The target is a bacterial phosphotransferase.

Target sequence: MNALIDKPEIRTLIPHAGTMCLLDNVIDWDDESIVCITGTHRDKTNPLRREGRLSSLNALEYGAQAAAIHGGLRARAAGTIAPACYLAALRDAHLYVDRLDDLASPLEIRAQRLFGDAGNTIYKCAISAGGISVAEGRVTIMVRV

Starting minibinder sequence: GRKVSFELDERLLELLARAQTRDPEIERELVRILVETYRKVPDKDLAFLQIQSILQASGYYDKAAEIAHRVMKAIEQ

All structures and binding effects described here are computed estimates that have not been tested by experiment.

## Variant 1

On the binder's strand, R2 pairs backbones with target L95, and F6 packs against target L87, A89 and L90. Helix 4's E76 forms a salt bridge with target R50. What does R2I/F6N/E76S do?

Result: Predicted binding is weaker. I2 shifts to target A93, N6 only grazes A88, and the salt bridge disappears. Backbone hydrogen bonds to target L90, A93 and L95 are lost, suggesting that the strand pairing loosens.

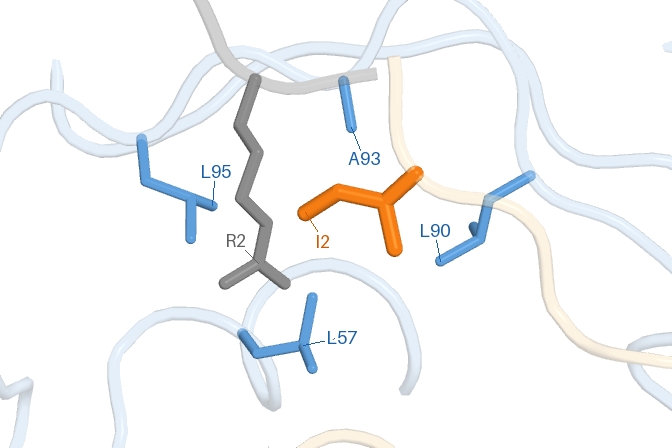
R2I near target L57, L90, A93 and L95, with the old binder laid onto the new pose; close-ups show old side chains gray, new ones orange and target residues blue. Only one of the repeated predictions is pictured each time, with dashes for its possible hydrogen bonds; the text follows the consensus of the predictions, so the two can differ.

## Variant 2

In binder helix 3, D45 forms salt bridges with target R50 and R53, while F48 rests against target L48 and R50. Loop residue G59 brushes target R144. How does D45S/F48Y/G59P fare?

Result: Predicted affinity falls sharply. Y48 adds a hydrogen bond to the target's P47 backbone, but S45 forms no salt bridges. Removing a negative charge beside these arginines is a plausible cause.

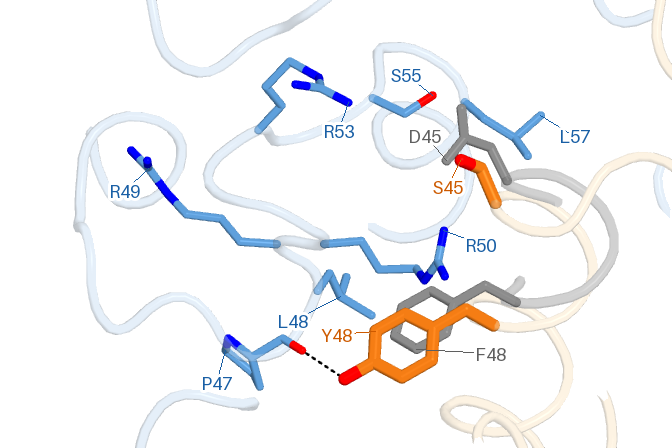
F48Y and D45S with target P47, L48, R50, R53 and S55.

## Variant 3

Binder S5 skims target L90 and R91, and L49 touches target L57. The binder's loop residue Y61 contacts target P15, H16, A84 and R144 and hydrogen-bonds to the C85 backbone. What follows from S5F/L49F/Y61W?

Result: Computed binding is about the same. F5 lies against target R91, F49 also reaches L87 and L90, and W61 retains only P15 and H16. Gains and losses may cancel.

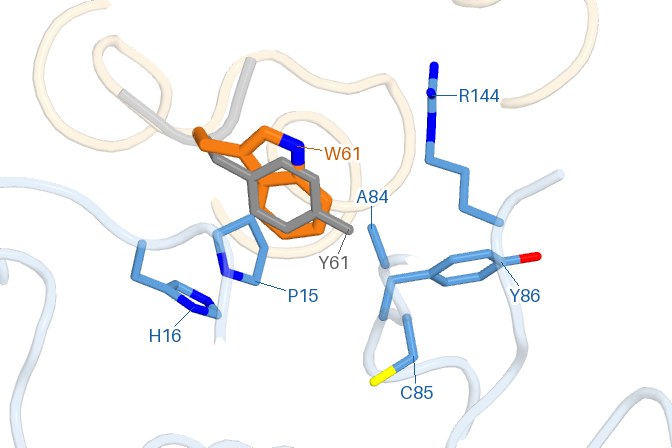
Y61W with target P15, H16, A84, C85 and R144.

## Variant 4

The binder's strand residue E7 touches target A89 and forms a salt bridge with R91. Binder L49 meets target L57, and D62 grazes target A17. What happens with E7D/L49V/D62A?

Result: Predicted affinity decreases. D7 keeps the salt bridge and V49 still meets L57, but binder E7 and F6 contacts with target A89 vanish, and binder Y61 leaves target A84 and R144. The shorter side chains may fit less snugly.

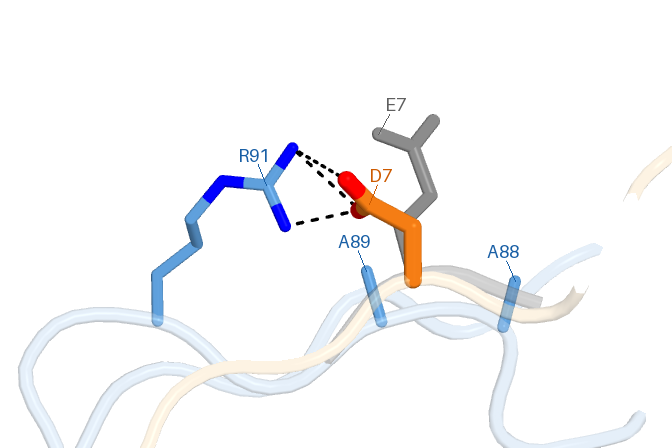
E7D with target A88, A89 and R91.

## Variant 5

Binder R2 and V4 pair backbones with target L95 and A93, respectively, while F48 contacts target L48 and R50. How does R2M/V4P/F48Y compare with the working design?

Result: Computed binding goes down steeply. M2 and P4 both lose their backbone hydrogen bonds, although Y48 again gains one to target P47. Proline has no backbone NH to donate, so it probably disrupts the pairing.

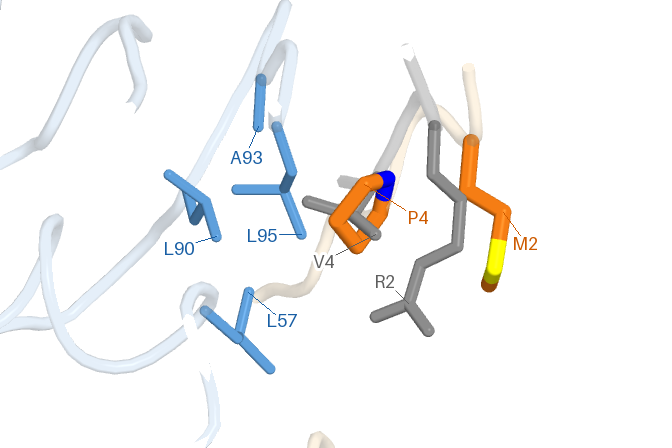
V4P and R2M with target L57, L90, A93 and L95.

## Variant 6

Binder S58, in helix 3, brushes target R144; Y61 covers the patch around target P15 and H16; and E76 pairs with target R50. What is the effect of S58R/Y61L/E76A?

Result: Predicted binding is weaker. R58 makes only glancing contact, L61 hardly reaches P15, and A76 has no lasting partner. Losing the aromatic ring, the salt bridge or both could account for this.

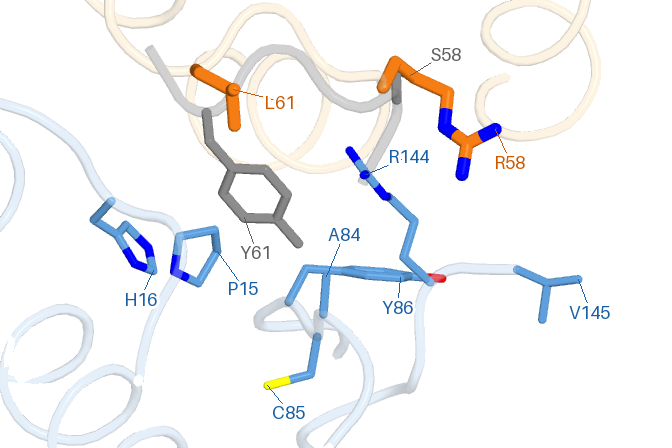
Y61L and S58R with target P15, H16, R144 and V145.

## Variant 7

Besides pairing with target A93, binder V4 packs against target L57 and L95. Binder R18 and Q50 make no persistent target contact. What does V4A/R18K/Q50M change?

Result: Predicted affinity holds roughly level. A4 gives up the packing but keeps the backbone bond, while K18 and M50 stay off the target. The backbone seems to matter more than the side chain at position 4.

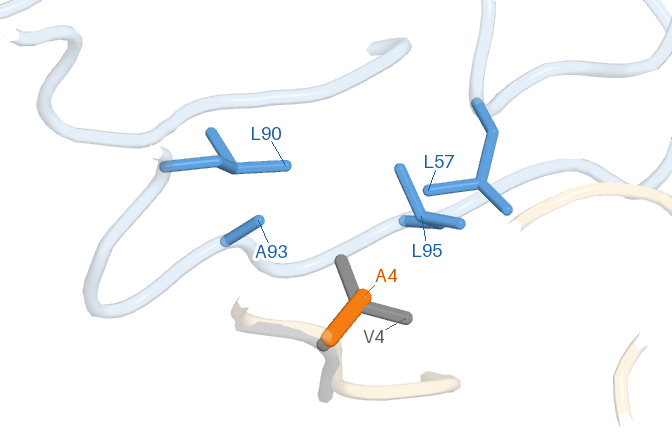
V4A with target L57, L90, A93 and L95.

## Variant 8

Binder L46 and L49 both rest on target L57, and M72 in helix 4 skims target R50. How does L46I/L49I/M72A turn out?

Result: Computed binding goes down. Both isoleucines still touch L57, and A72 has no stable contact. Binder F6 loses target L87 and A89, hinting that branching near the helix backbone disturbs neighboring packing.

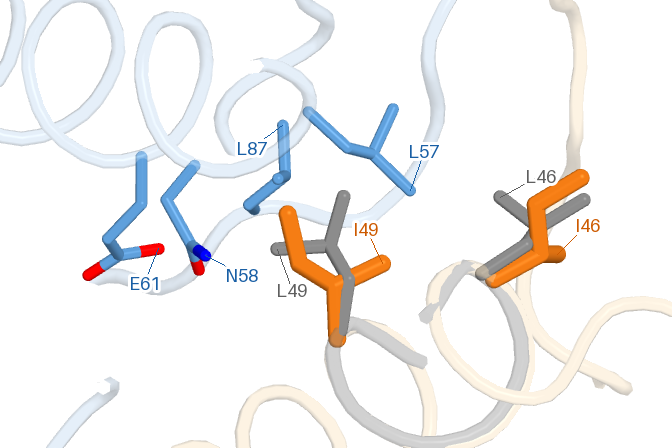
L49I and L46I with target L57, N58, E61 and L87.

## Variant 9

Binder V4 sits against target L57 and L95, and E10 has no regular partner. In helix 3, Q52 touches target L48 and hydrogen-bonds to target E61. What comes of V4A/E10K/Q52V?

Result: Predicted affinity rises, and this becomes the working design. A4 keeps its backbone bond, K10 stays off the target, and V52 retains L48. Binder S53 now packs against target L87, while binder positions 52 and 56 lose their hydrogen bonds. A compact nonpolar residue may suit position 52, where polar groups must shed water to bind, but no mutation is tested alone.

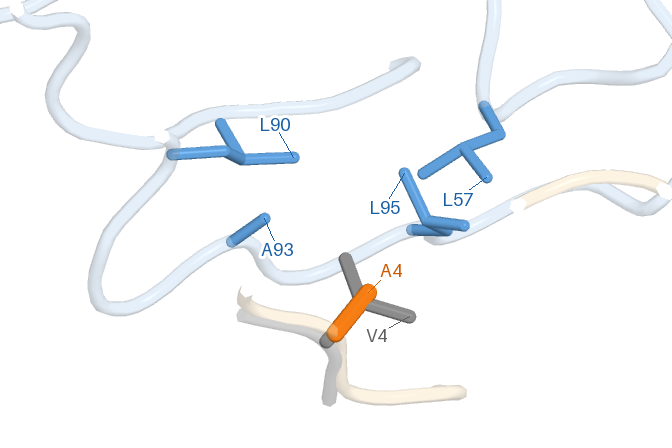
V4A beside target L57, L90, A93 and L95.

## Variant 10

In the working design, K3 lies against target H94, A65 in helix 4 touches target P47, and A74 has no consistent contact. What does K3R/A65P/A74E do?

Result: Predicted binding is essentially unchanged, and the mutations are not kept. R3 retains H94, P65 adds target M20, and E74 finds no partner. The extra contact brings no evident net benefit.

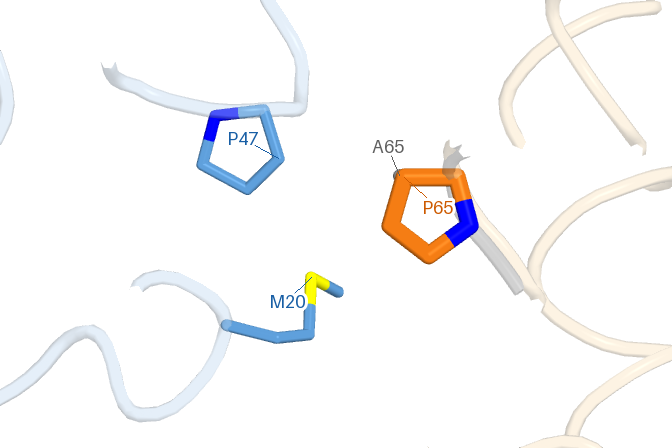
A65P with target M20 and P47.

## Variant 11

Binder R2 pairs with target L95, F6 spans target L87, A89 and L90, and D45 engages target R50, R53 and S55. How does R2N/F6Y/D45Y fare?

Result: Predicted affinity decreases greatly. N2 preserves the pairing, but Y6 keeps only L90, and Y45 packs against the arginines without salt bridges. A ring probably cannot replace the charge at 45, and a hydroxyl may fit poorly in the nonpolar patch around 6.

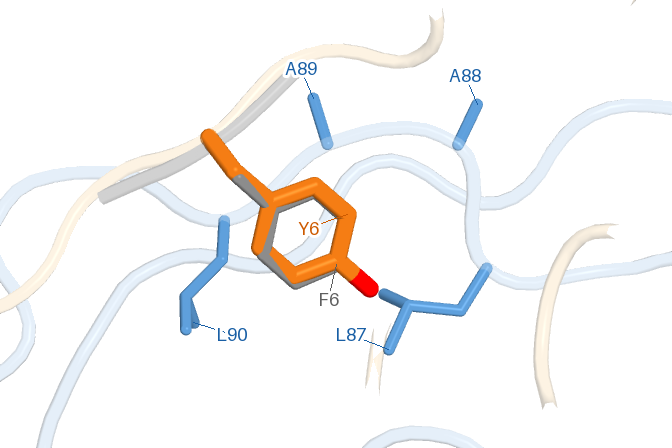
F6Y with target L87, A88, A89 and L90.

## Variant 12

Binder D45 bridges to target R50 and R53, L49 now touches target L57 and L87, and Y61 occupies the patch around target P15. What happens with D45L/L49I/Y61L?

Result: Predicted binding is much weaker. L45 keeps only target S55, I49 trades L87 for N58, and L61 retains just P15. Lost charge pairing and thinner packing likely both contribute.

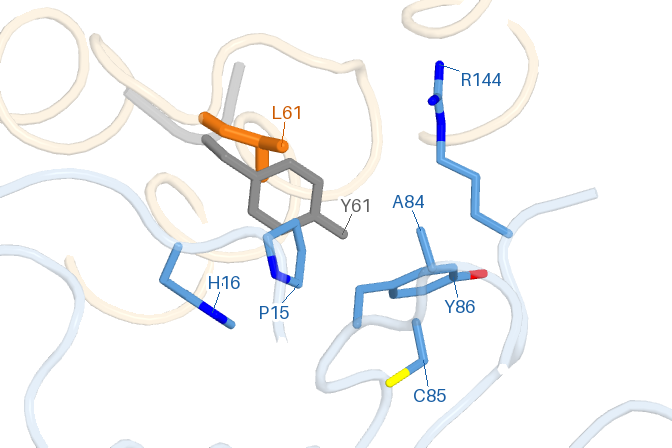
Y61L with target P15, H16, A84, C85 and R144.

## Variant 13

Binder E7 forms a salt bridge with target R91. Its loop neighbor L8 pairs with target A88 and touches Y86, which binder A57 also contacts. What follows from E7K/L8M/A57L?

Result: Predicted affinity falls. K7 loses the salt bridge and puts a positive charge near the arginine, a likely cost. M8 keeps A88 but leaves Y86, while L57 on the binder retains the alanine's contacts.

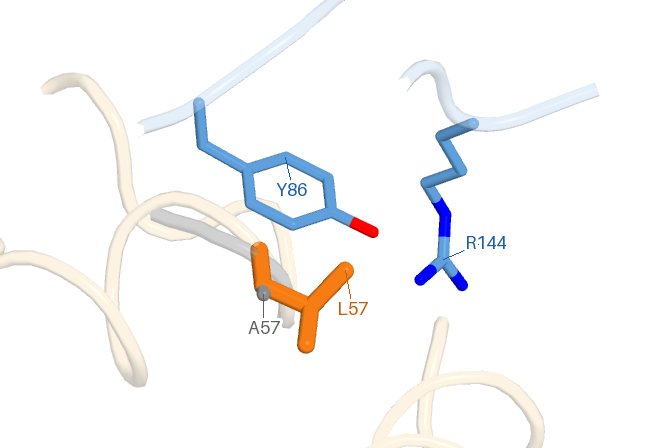
A57L with target Y86 and R144.

## Variant 14

Along binder helix 3, L49 touches target L57 and L87, Q56 now only brushes target H16 and its surroundings, and A57 meets target Y86 and R144. How does L49Q/Q56A/A57V compare?

Result: Computed binding goes down by a wide margin. Q49 loses L87, A56 makes little contact, and V57 gains target C85 but loses the backbone bond to R144. Binder Y61 also parts from C85 and R144. A polar group among leucines and crowding at 57 are possible causes.

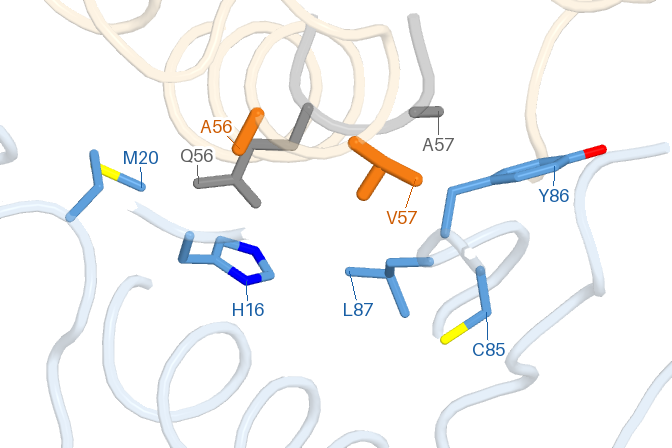
A57V and Q56A with target H16, M20, C85, Y86 and L87, the old binder laid onto the new pose.

## Variant 15

Binder E7 contacts target A89 and R91, L8 packs against target Y86 and A88, and Y61 hydrogen-bonds to target C85. What is the effect of E7V/L8S/Y61H?

Result: Predicted affinity falls drastically. The model cannot place the binder reliably, so no new contacts can be described. Altering several anchoring residues together may leave too little to hold it.

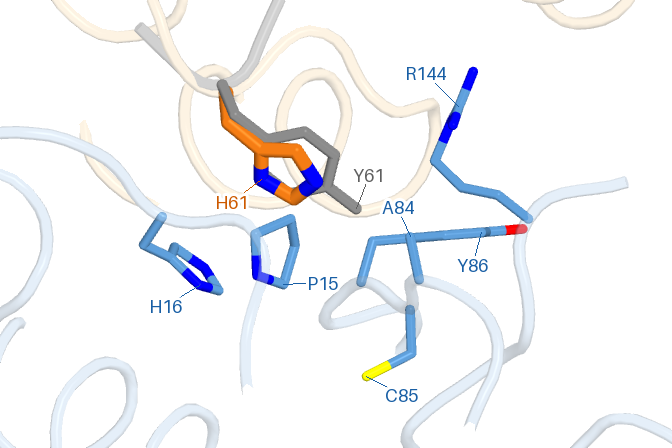
Y61H with target P15, H16, A84, C85 and R144, the variant laid onto the earlier design's pose.

## Variant 16

Binder K3 rests on target H94, S5 skims target L90 and R91, and loop residue Q20 grazes target R144. What does K3S/S5T/Q20N change?

Result: Computed binding stays much as it was, so the working design stands. S3 loosens from H94, T5 hydrogen-bonds to the target's L90 backbone, and N20 loses contact. These positions appear tolerant, or their effects offset.

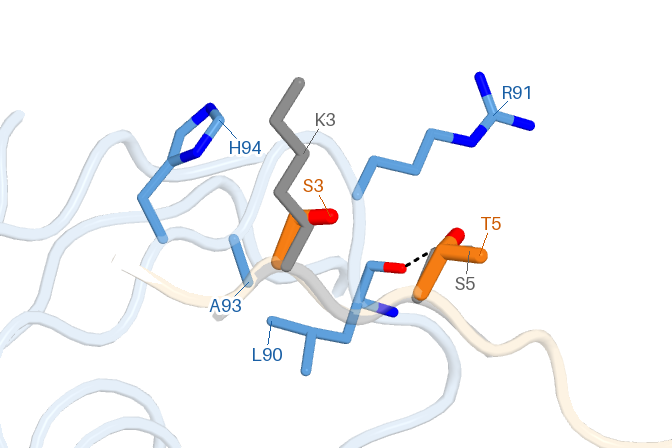
K3S and S5T with target L90, R91, A93 and H94.

## Variant 17

Binder K3 contacts target H94, L13 in helix 1 touches target Y86, and Q56 lies loosely near target H16, M20 and E61. How does K3R/L13I/Q56V turn out?

Result: Predicted affinity increases, and these mutations are kept. R3 and I13 retain their partners, and V56 packs against target H16, which binder Y61 leaves. Binder L8 and S53 also lose some packing. Valine may fit better than a glutamine left without hydrogen bonds, though its share is not isolated.

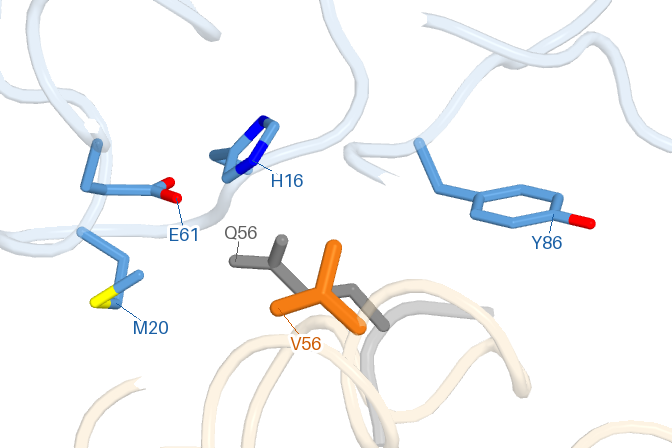
Q56V with target H16, M20, E61 and Y86.

## The final design

The best design combines V4A/E10K/Q52V with K3R/L13I/Q56V. Its predicted binding is much stronger than the starting binder's, and its interface is modeled with confidence.

Final sequence: GRRASFELDKRLIELLARAQTRDPEIERELVRILVETYRKVPDKDLAFLQIVSILVASGYYDKAAEIAHRVMKAIEQ

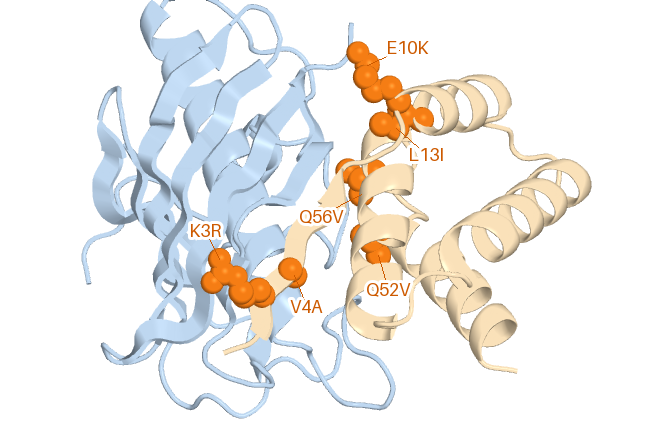
The final complex, with the target pale blue, the binder pale orange and side chains that differ from the start as orange spheres.

## What the target wants

The predictions favor a binder whose positions 2, 4, 6 and 8 pair backbones with target L95, A93, L90 and A88. Alanine suffices at 4, while phenylalanine at 6 supplies nonpolar packing. Every variant replacing binder R2, F6 or E7 has weaker predicted binding.

They also favor aspartate at binder 45, facing target R50 and R53, with glutamate at 76 supporting it at R50. Binder leucines 46 and 49 suit target L57, and phenylalanine suits 48. Both improvements include a glutamine-to-valine mutation, at 52 against target L48 or at 56 against target H16. Alanine at 57 and a large aromatic residue at 61 complete the preferred surface.

The modeled losses argue against proline in the paired strand, removing the acidic residues, tyrosine at 6 or 48, smaller, polar or beta-branched residues at 49, and added bulk at 57. Because mutations are always tested in groups, each preference remains an inference.